Researcher: A lysine stands on one of the target's strands, with the binder's second helix lying across it. The target is the tRNA_anti-like protein of a Saprospiraceae bacterium, or possibly one domain of it.

Target sequence: MKKYYLGISLIIFCIAGFYVYSTYNKPHKNLLNQKAEFVVKPDEWILEFDTDEVKALNKYLNKIVEVEATLLDVQTIENKTLWTLKTGSELVNIQCEMDPRFIKDAMKHAKKGERVRIQGLCSGKLMDIVLSQVVCLN

Starting minibinder sequence: NHSGGSLLEQIKEEIREIIESLEIIIKIIEIIIEILEEISKILKEMAEEEKDGGEKERLEQQFDQTINRIIVLKWPDGALKRMIKVLREQL

Computed backbone of the complex, before any changes:
């Protein structure tokens, strides 16, 4: 029973953290014409987080990151479009909140199973890596 | 108890307990998502009926924030399900 109370406490803490994070997140930049500060390969990027999560967060948080990966899923919730990119890991995907200003052009390339090259602001990683203001580069 | 299970069987039992804990977490997340989806529906209807421009804008902002919260919860929901799938493959 003690381990269930600890697990439930961790859930509540994580949910509270997500709630605060989603309320505080403010996308501010037009990324279409900005050069990425980092160009990463998905598996190497995940390894950086696995090796030292705090160091990886300090390096990438709020930085423009370019990545090429396979498009796994496209989901639309109200007026927000989300792309999920596959990595070499079964546990970690890259979740992309697409920039609505450029969504029509991005959707020309939104074929599941195809490789896409995108860039966005790294919002962090809890389990999946999260990018915001994402634009498709080709 | 068990048969003086090998180290492998002890590890498998720990994996089963982790899976059970993750399933509880997933159920809680999904309940919260359902609640937020109902709240978003109410906020959308209230904003559509509201005639005061300032109050309408406030309601629309609350709707957008609620949608963002749903999205933020859907990502861990999916990630935990993938983790369970991987863990079950070890059994």
């Amino acid at each position: 029973m003690k381990k269930y109370y600890l697990g439930i406490s961790l859930i509540i803490f994580c949910i509270a953290g997500f709630y605060v994070y989603s309320t505080y997140n403010k996308p501010h930049k037009n990324l279409l014409n900005q050069k990425a500060e980092f160009v990463v390969k998905p598996d190497e990027w995940i390894l950086e987080f696995d090796t030292d999560e705090v160091k990886a967060l300090n390096k990438y948080l709020n930085k423009i990151v370019e990545v090429e990966a396979t498009l796994l899923d496209v989901q639309t919730i109200e007026n927000k479009t989300l792309w999920t990119l596959k990595t070499g890991s079964e546990l970690v995907n890259i979740q992309c909140e697409m920039d609505p200003r450029f969504i029509k052009d991005a959707m020309k390339h939104a074929k599941k199973g195809e490789r896409v090259r995108i860039q966005g602001l790294c919002s962090g990683k809890l389990m999946d890596i999260v990018l915001s203001q994402v634009v498709c580069l080709n | 108890n068990h048969s003086g299970g090998s180290l492998l069987e002890q590890i498998k039992e720990e994996i089963r307990e982790i899976i059970e804990s993750l399933e509880i977490i997933i159920k809680i997340i999904e309940i919260i998502i359902e609640i937020l989806e109902e709240i978003s529906k109410i906020l959308k209807e209230m904003a559509e009926e509201e005639k005061d421009g300032g109050e309408k804008e406030r309601l629309e902002q609350q709707f957008d924030q609620t949608i963002n919260r749903i999205i933020v919860l859907k990502w861990p929901d999916g990630a935990l399900k993938r983790m369970i799938k991987v863990l079950r493959e070890q059994l």

How do they meet?

Modeller: That lysine, K80, touches binder residues D64, I67, N68 and I71. Further along, the binder's W75 hydrogen-bonds to the target's Q95 and rests against its V130. Every structure and binding effect here is a computer prediction, and none is measured.

Researcher: Each round makes one binder mutation in the parent sequence, the best design so far. Take I67V, where the isoleucine lies against the target's E78 and K80.

Modeller: It is expected to reduce affinity, and no reliable binding pose emerges. Valine is one carbon shorter and may not reach the hydrocarbon stems of those charged side chains.

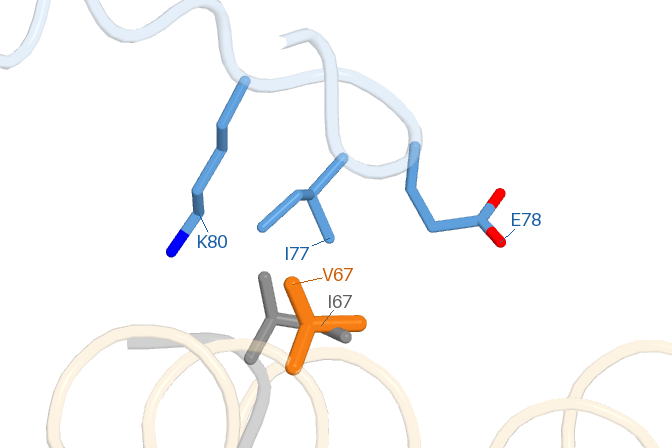
I67V near the target's I77, E78 and K80, with the old side chain gray, the new one orange and target residues blue. Each close-up shows one of several predicted models, with close polar atoms joined by dashes; the text counts only contacts that most of the models share.

Researcher: R82 forms a salt bridge with the target's D128 and a hydrogen bond to its L91 backbone. What about R82W?

Modeller: The calculation strongly disfavors it and cannot place the binder with confidence. Tryptophan has no charge to offer D128, and its rigid ring probably fits poorly where a flexible chain reached.

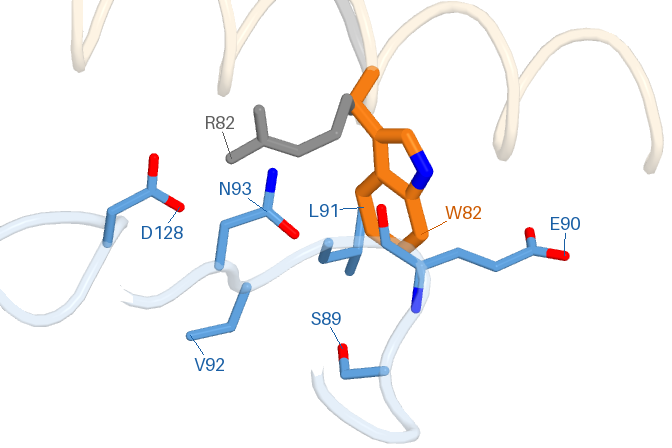
R82W with target residues including L91 and D128.

Researcher: A79 sits against the target's M127. How does A79K fare?

Modeller: It is predicted to bind far more weakly, with no dependable pose. A long, charged side chain probably cannot fit where a methyl group met methionine.

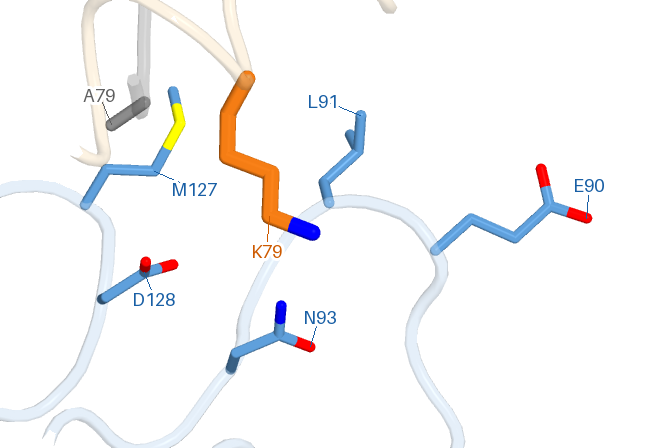
A79K beside the target's L91, M127 and D128.

Researcher: N68 hydrogen-bonds to the target's K80. And with N68E?

Modeller: That is expected to enhance affinity, and it joins the parent sequence. Glutamate makes a salt bridge with K80 and leans on both it and the target's Y24. The charge pairing seems to outweigh having the target's acidic E97 close by.

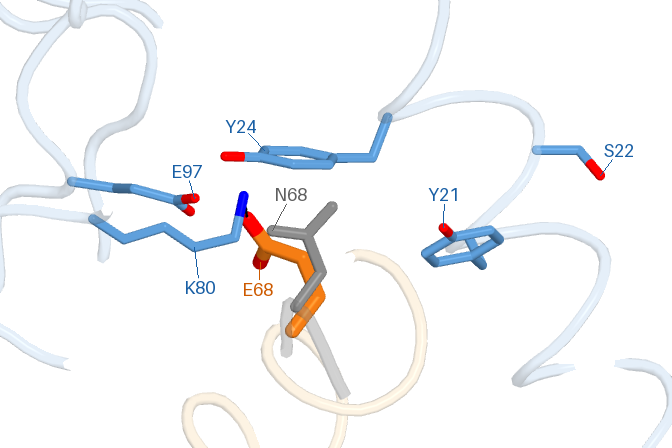
N68E with the target's Y24, K80 and E97.

Researcher: What does R82S do, in place of the arginine that holds the target's D128 and L91 backbone?

Modeller: It is predicted to be very harmful, leaving the pose uncertain. Serine can hydrogen-bond but is short and neutral, so removing bulk does not appear to solve the problem seen with tryptophan.

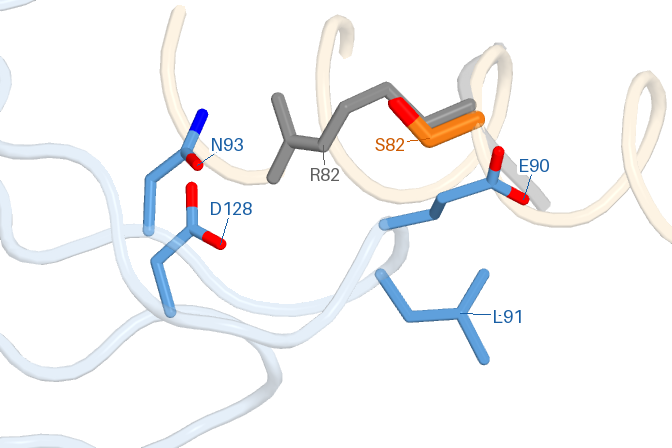
R82S near the target's E90, L91, N93 and D128.

Researcher: Q65 has no consistent contact with the target. What comes of Q65W?

Modeller: A large predicted loss of affinity. The tryptophan reaches the target's T23, and the binder's I18 now touches the target's Y4. Those gains don't explain the result, but they show that added contacts need not improve a design.

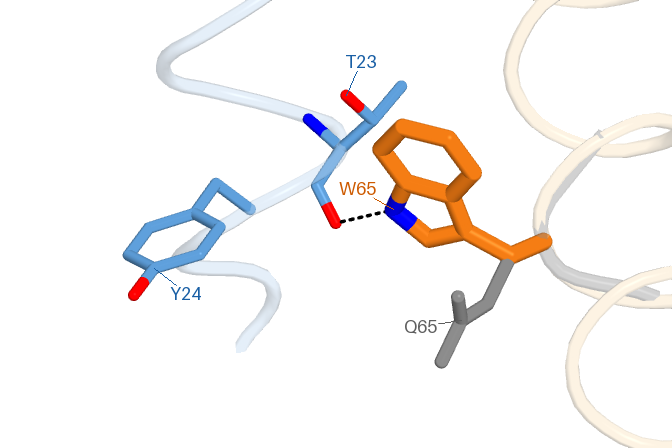
Q65W beside the target's T23 and Y24.

Researcher: On the binder's first helix, K44 pairs with the target's E78. What is the outcome for K44Y?

Modeller: It is expected to hurt badly, and no convincing complex forms. Neutral tyrosine cannot keep the salt bridge, which may help hold the first helix against that loop.

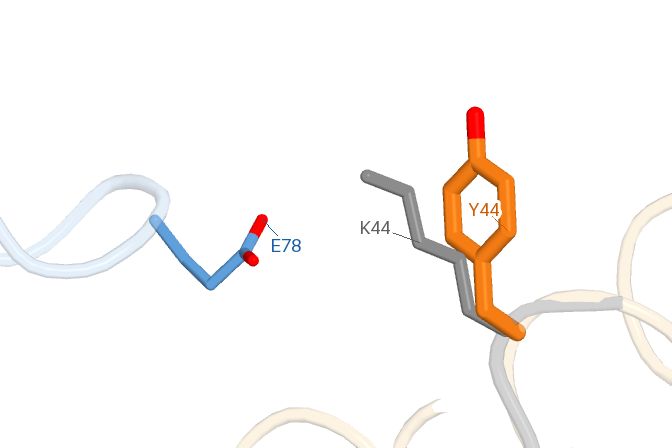
K44Y and the target's E78.

Researcher: And R82L, putting leucine where arginine bonds to the target's D128 and L91 backbone?

Modeller: Binding is predicted to be much weaker, without a trustworthy pose. Leucine suits a helix, but its side chain offers neither charge nor a hydrogen-bond donor, which these partners probably need.

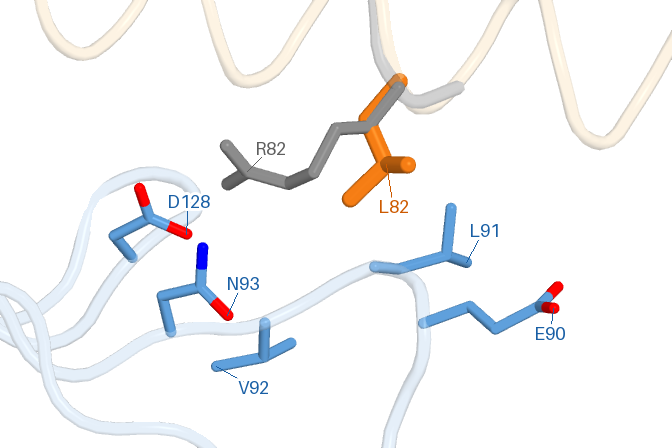
R82L among the target's L91, N93 and D128.

Researcher: I71 nestles against the target's K80 and L82. How is I71L received?

Modeller: It is heavily disfavored by the calculation, and the binder's placement becomes unclear. The two residues have the same atoms but branch at different points, so this spot seems to select for shape as well as hydrophobicity.

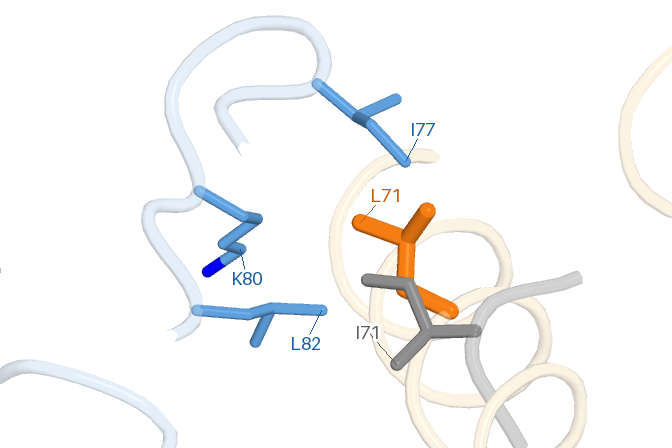
I71L with the target's I77, K80 and L82.

Researcher: V86 touches the target's E90 and L91. What happens with V86H?

Modeller: It is predicted to be harmless, with no real gain, so valine stays. Histidine keeps the L91 contact and drops the one with E90, suggesting some freedom at this end of the interface.

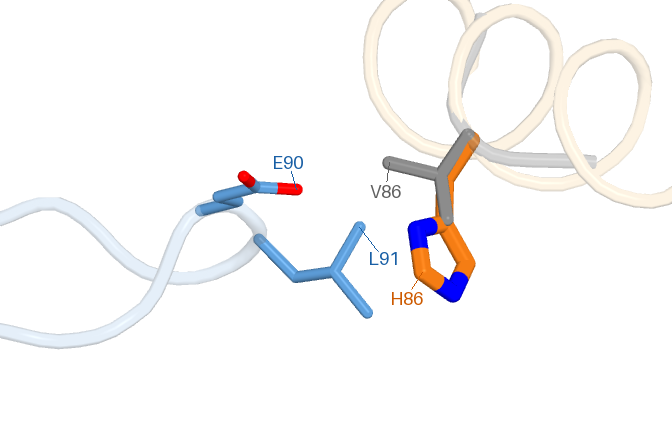
V86H next to the target's E90 and L91.

Researcher: E68 bridges to the target's K80, touches its Y24 and lies near its E97. What of E68Q?

Modeller: Affinity is expected to fall sharply, and no pose is well supported. Glutamine has nearly glutamate's shape, which points to the charge pairing with K80 as important. The original asparagine is also neutral yet has a pose, so charge may not be the whole story.

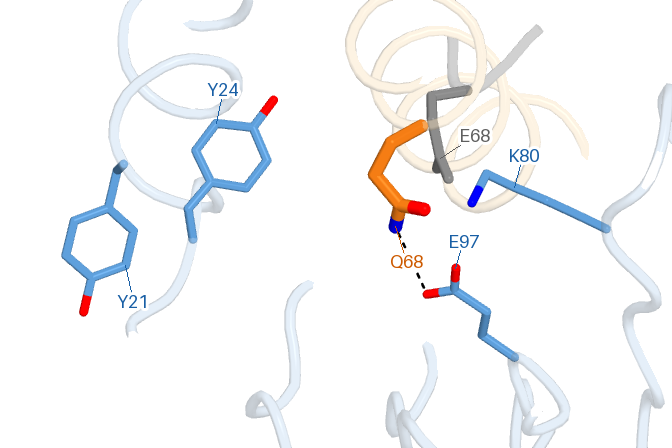
E68Q near the target's Y24, K80 and E97.

Researcher: R69 contacted the target's Y19 at the start, but has no stable partner in the current parent sequence. How about R69M?

Modeller: It is predicted to bind more tightly and is carried forward alongside N68E. Methionine lies along F13, A16, G17 and V20 of the target's N-terminal helix. The binder's I24 and I25 also gain contact with the target's Y5, and its I28 with the target's S9. A flexible nonpolar chain probably suits this greasy face better than a charged one, and may let the first helix settle there too.

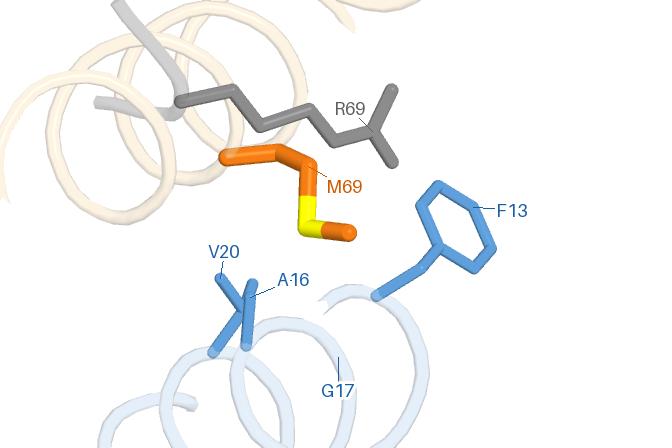
R69M with the target's F13, A16, G17 and V20.

Researcher: K74 rests on the target's I77. What does K74L bring?

Modeller: It is expected to reduce affinity greatly, and the pose is left in doubt. Leucine looks a natural partner for isoleucine, so the old contact doesn't explain this. Lysine's length or charge may matter.

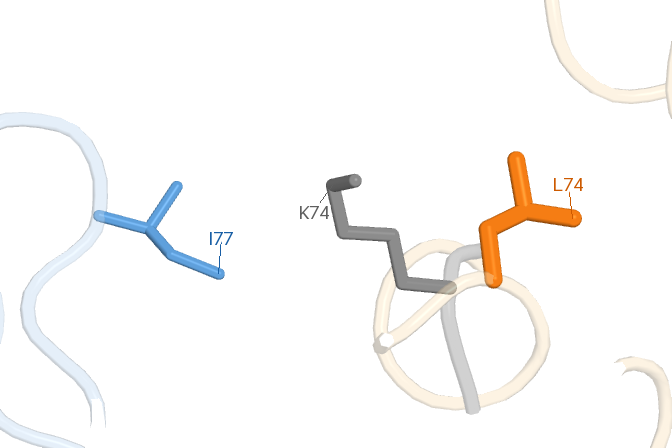
K74L beside the target's I77.

Researcher: Consider R82Y, again replacing the partner of the target's D128 and L91 backbone.

Modeller: The calculation comes out firmly against it and finds no secure pose. Tyrosine can donate a hydrogen bond but, like tryptophan, serine and leucine, lacks a positive charge. Arginine's combination of charge, reach and donors is the likely requirement.

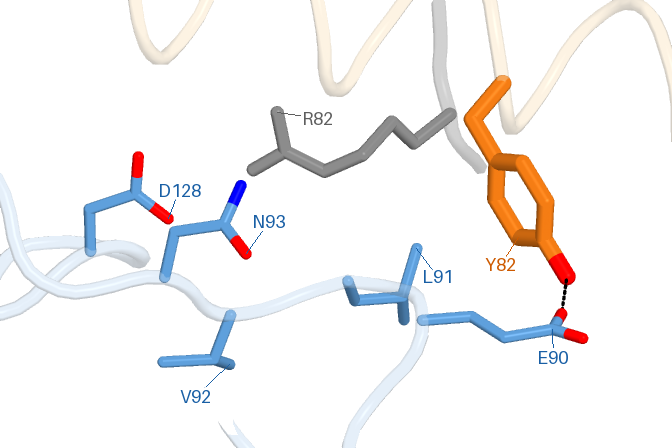
R82Y with the target's L91, N93 and D128.

Researcher: L80 of the binder contacts the target's M127. Where does L80V land?

Modeller: It is predicted to be very harmful. Valine still touches M127, but the binder's M69 loses the target's A16. A shorter residue, less suited to a helix, may shift the packing, though the contacts only partly account for so large an effect.

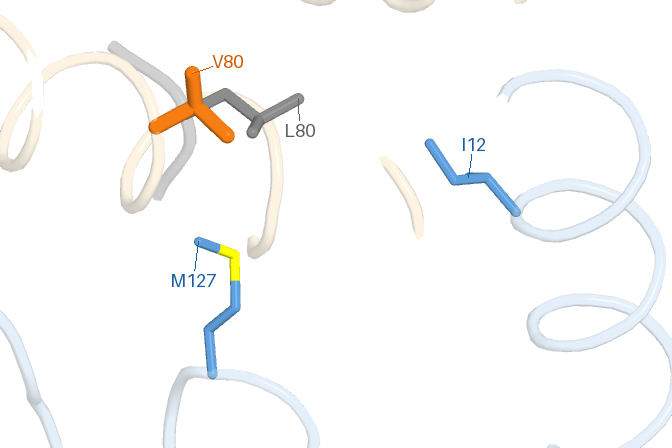
L80V near the target's I12 and M127.

Researcher: I18, on the binder's first helix, makes no lasting target contact. What about I18T?

Modeller: Predicted affinity is essentially unchanged, and the parent sequence keeps isoleucine. Threonine finds no partner either, although the binder's Q65 picks up the target's V20. The position seems to lie outside the working interface.

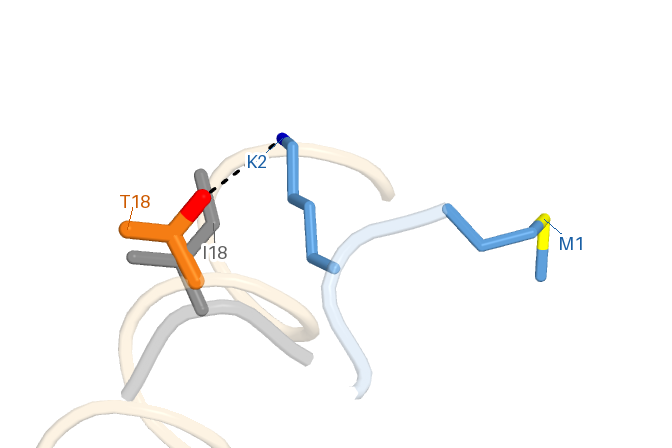
I18T with the target's M1 and K2.

Researcher: Q65 now leans on the target's Y24. How does Q65D do?

Modeller: It is expected to hurt. Aspartate has no regular target contact, and the binder's I25, I28 and I29 lose the target's Y5, S9 and I12, respectively. It may be too short for Y24. Since the much larger tryptophan is also disfavored, glutamine's moderate size and neutral polarity may suit the spot.

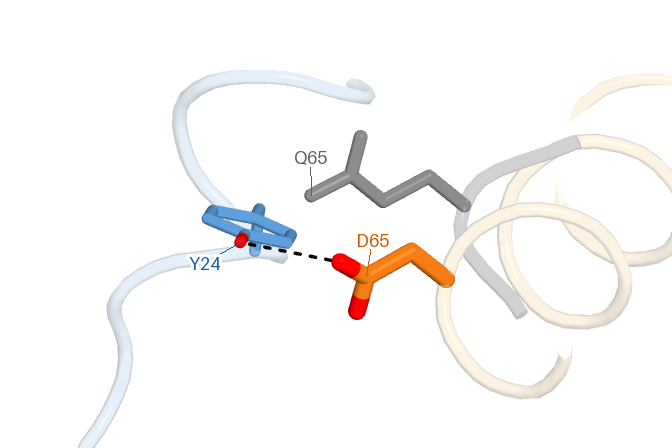
Q65D beside the target's Y24.

Researcher: P76, in the binder's second helix, touches the target's I12. What follows from P76I?

Modeller: It is expected to help, and it enters the parent sequence. Isoleucine keeps the I12 contact. The binder's S21 gains a hydrogen bond to the target's Y5, and its E68 packs against the target's K80. Meanwhile the binder's I25, M69 and I71 slip off the target's Y5, V20 and I77, respectively. Replacing proline may relax the helix while keeping a nonpolar surface toward I12.

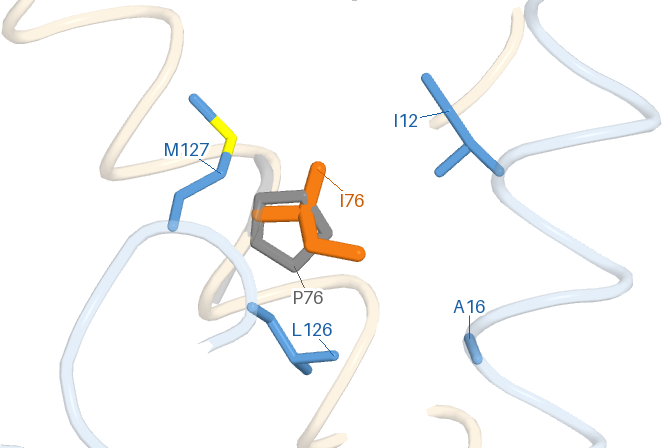
P76I among the target's I12, A16, L126 and M127.

Researcher: With I76 against the target's I12, what is the effect of I76K?

Modeller: It is predicted to bind more weakly. Lysine still meets I12, and also touches the target's L126 and hydrogen-bonds to its backbone. The binder's D64 gains a hydrogen bond to the target's Y24 and its Q65 reaches the target's V20, but its M69 loses the target's A16 and G17. Placing a charge among nonpolar residues probably costs more than the new bonds return.

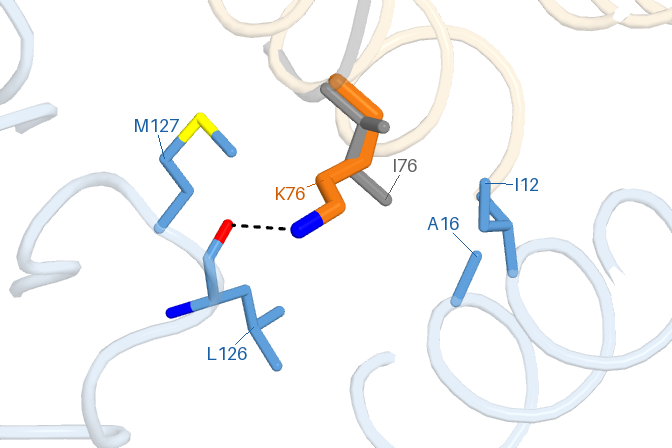
I76K with the target's I12, A16, L126 and M127.

Researcher: Which design is best overall?

Modeller: The one carrying N68E, R69M and P76I. It is predicted to bind far more tightly than the starting design, and its interface is modelled with confidence.

Final sequence: NHSGGSLLEQIKEEIREIIESLEIIIKIIEIIIEILEEISKILKEMAEEEKDGGEKERLEQQFDQTIEMIIVLKWIDGALKRMIKVLREQL

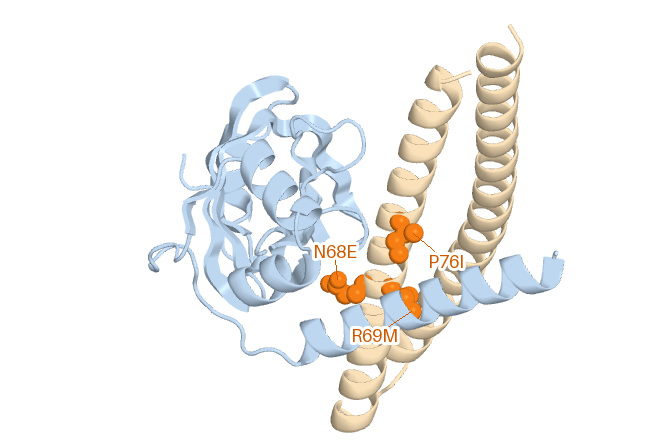
The whole final complex, with the target pale blue, the binder pale orange and side chains that differ from the start as orange spheres.

Researcher: What does this target want from a binder?

Modeller: The predictions favor matched charges at its strands and loops. That means glutamate at binder position 68 for the target's K80, lysine at 44 for its E78, and arginine at 82 for its D128 and L91 backbone. Between these they favor closely fitted nonpolar residues: isoleucine at 67 and 71 around the target's K80, and alanine at 79 and leucine at 80 against its M127. The binder's D64 and W75 keep their bonds to the target's K80 and Q95, though neither is varied.

Along the target's N-terminal helix, the calculation prefers hydrophobic side chains, with methionine at binder position 69 and isoleucine at 76, backed by the isoleucines of the first helix. Glutamine at 65 and lysine at 74 are preferred to the alternatives tried, while 18 and 86 each tolerate a substitution.

The predictions argue against neutralizing the salt bridges at 44, 68 and 82, putting lysine at the nonpolar positions 76 and 79, and shortening or rebranching the fitted side chains at 67, 71 and 80, however conservative the swap looks.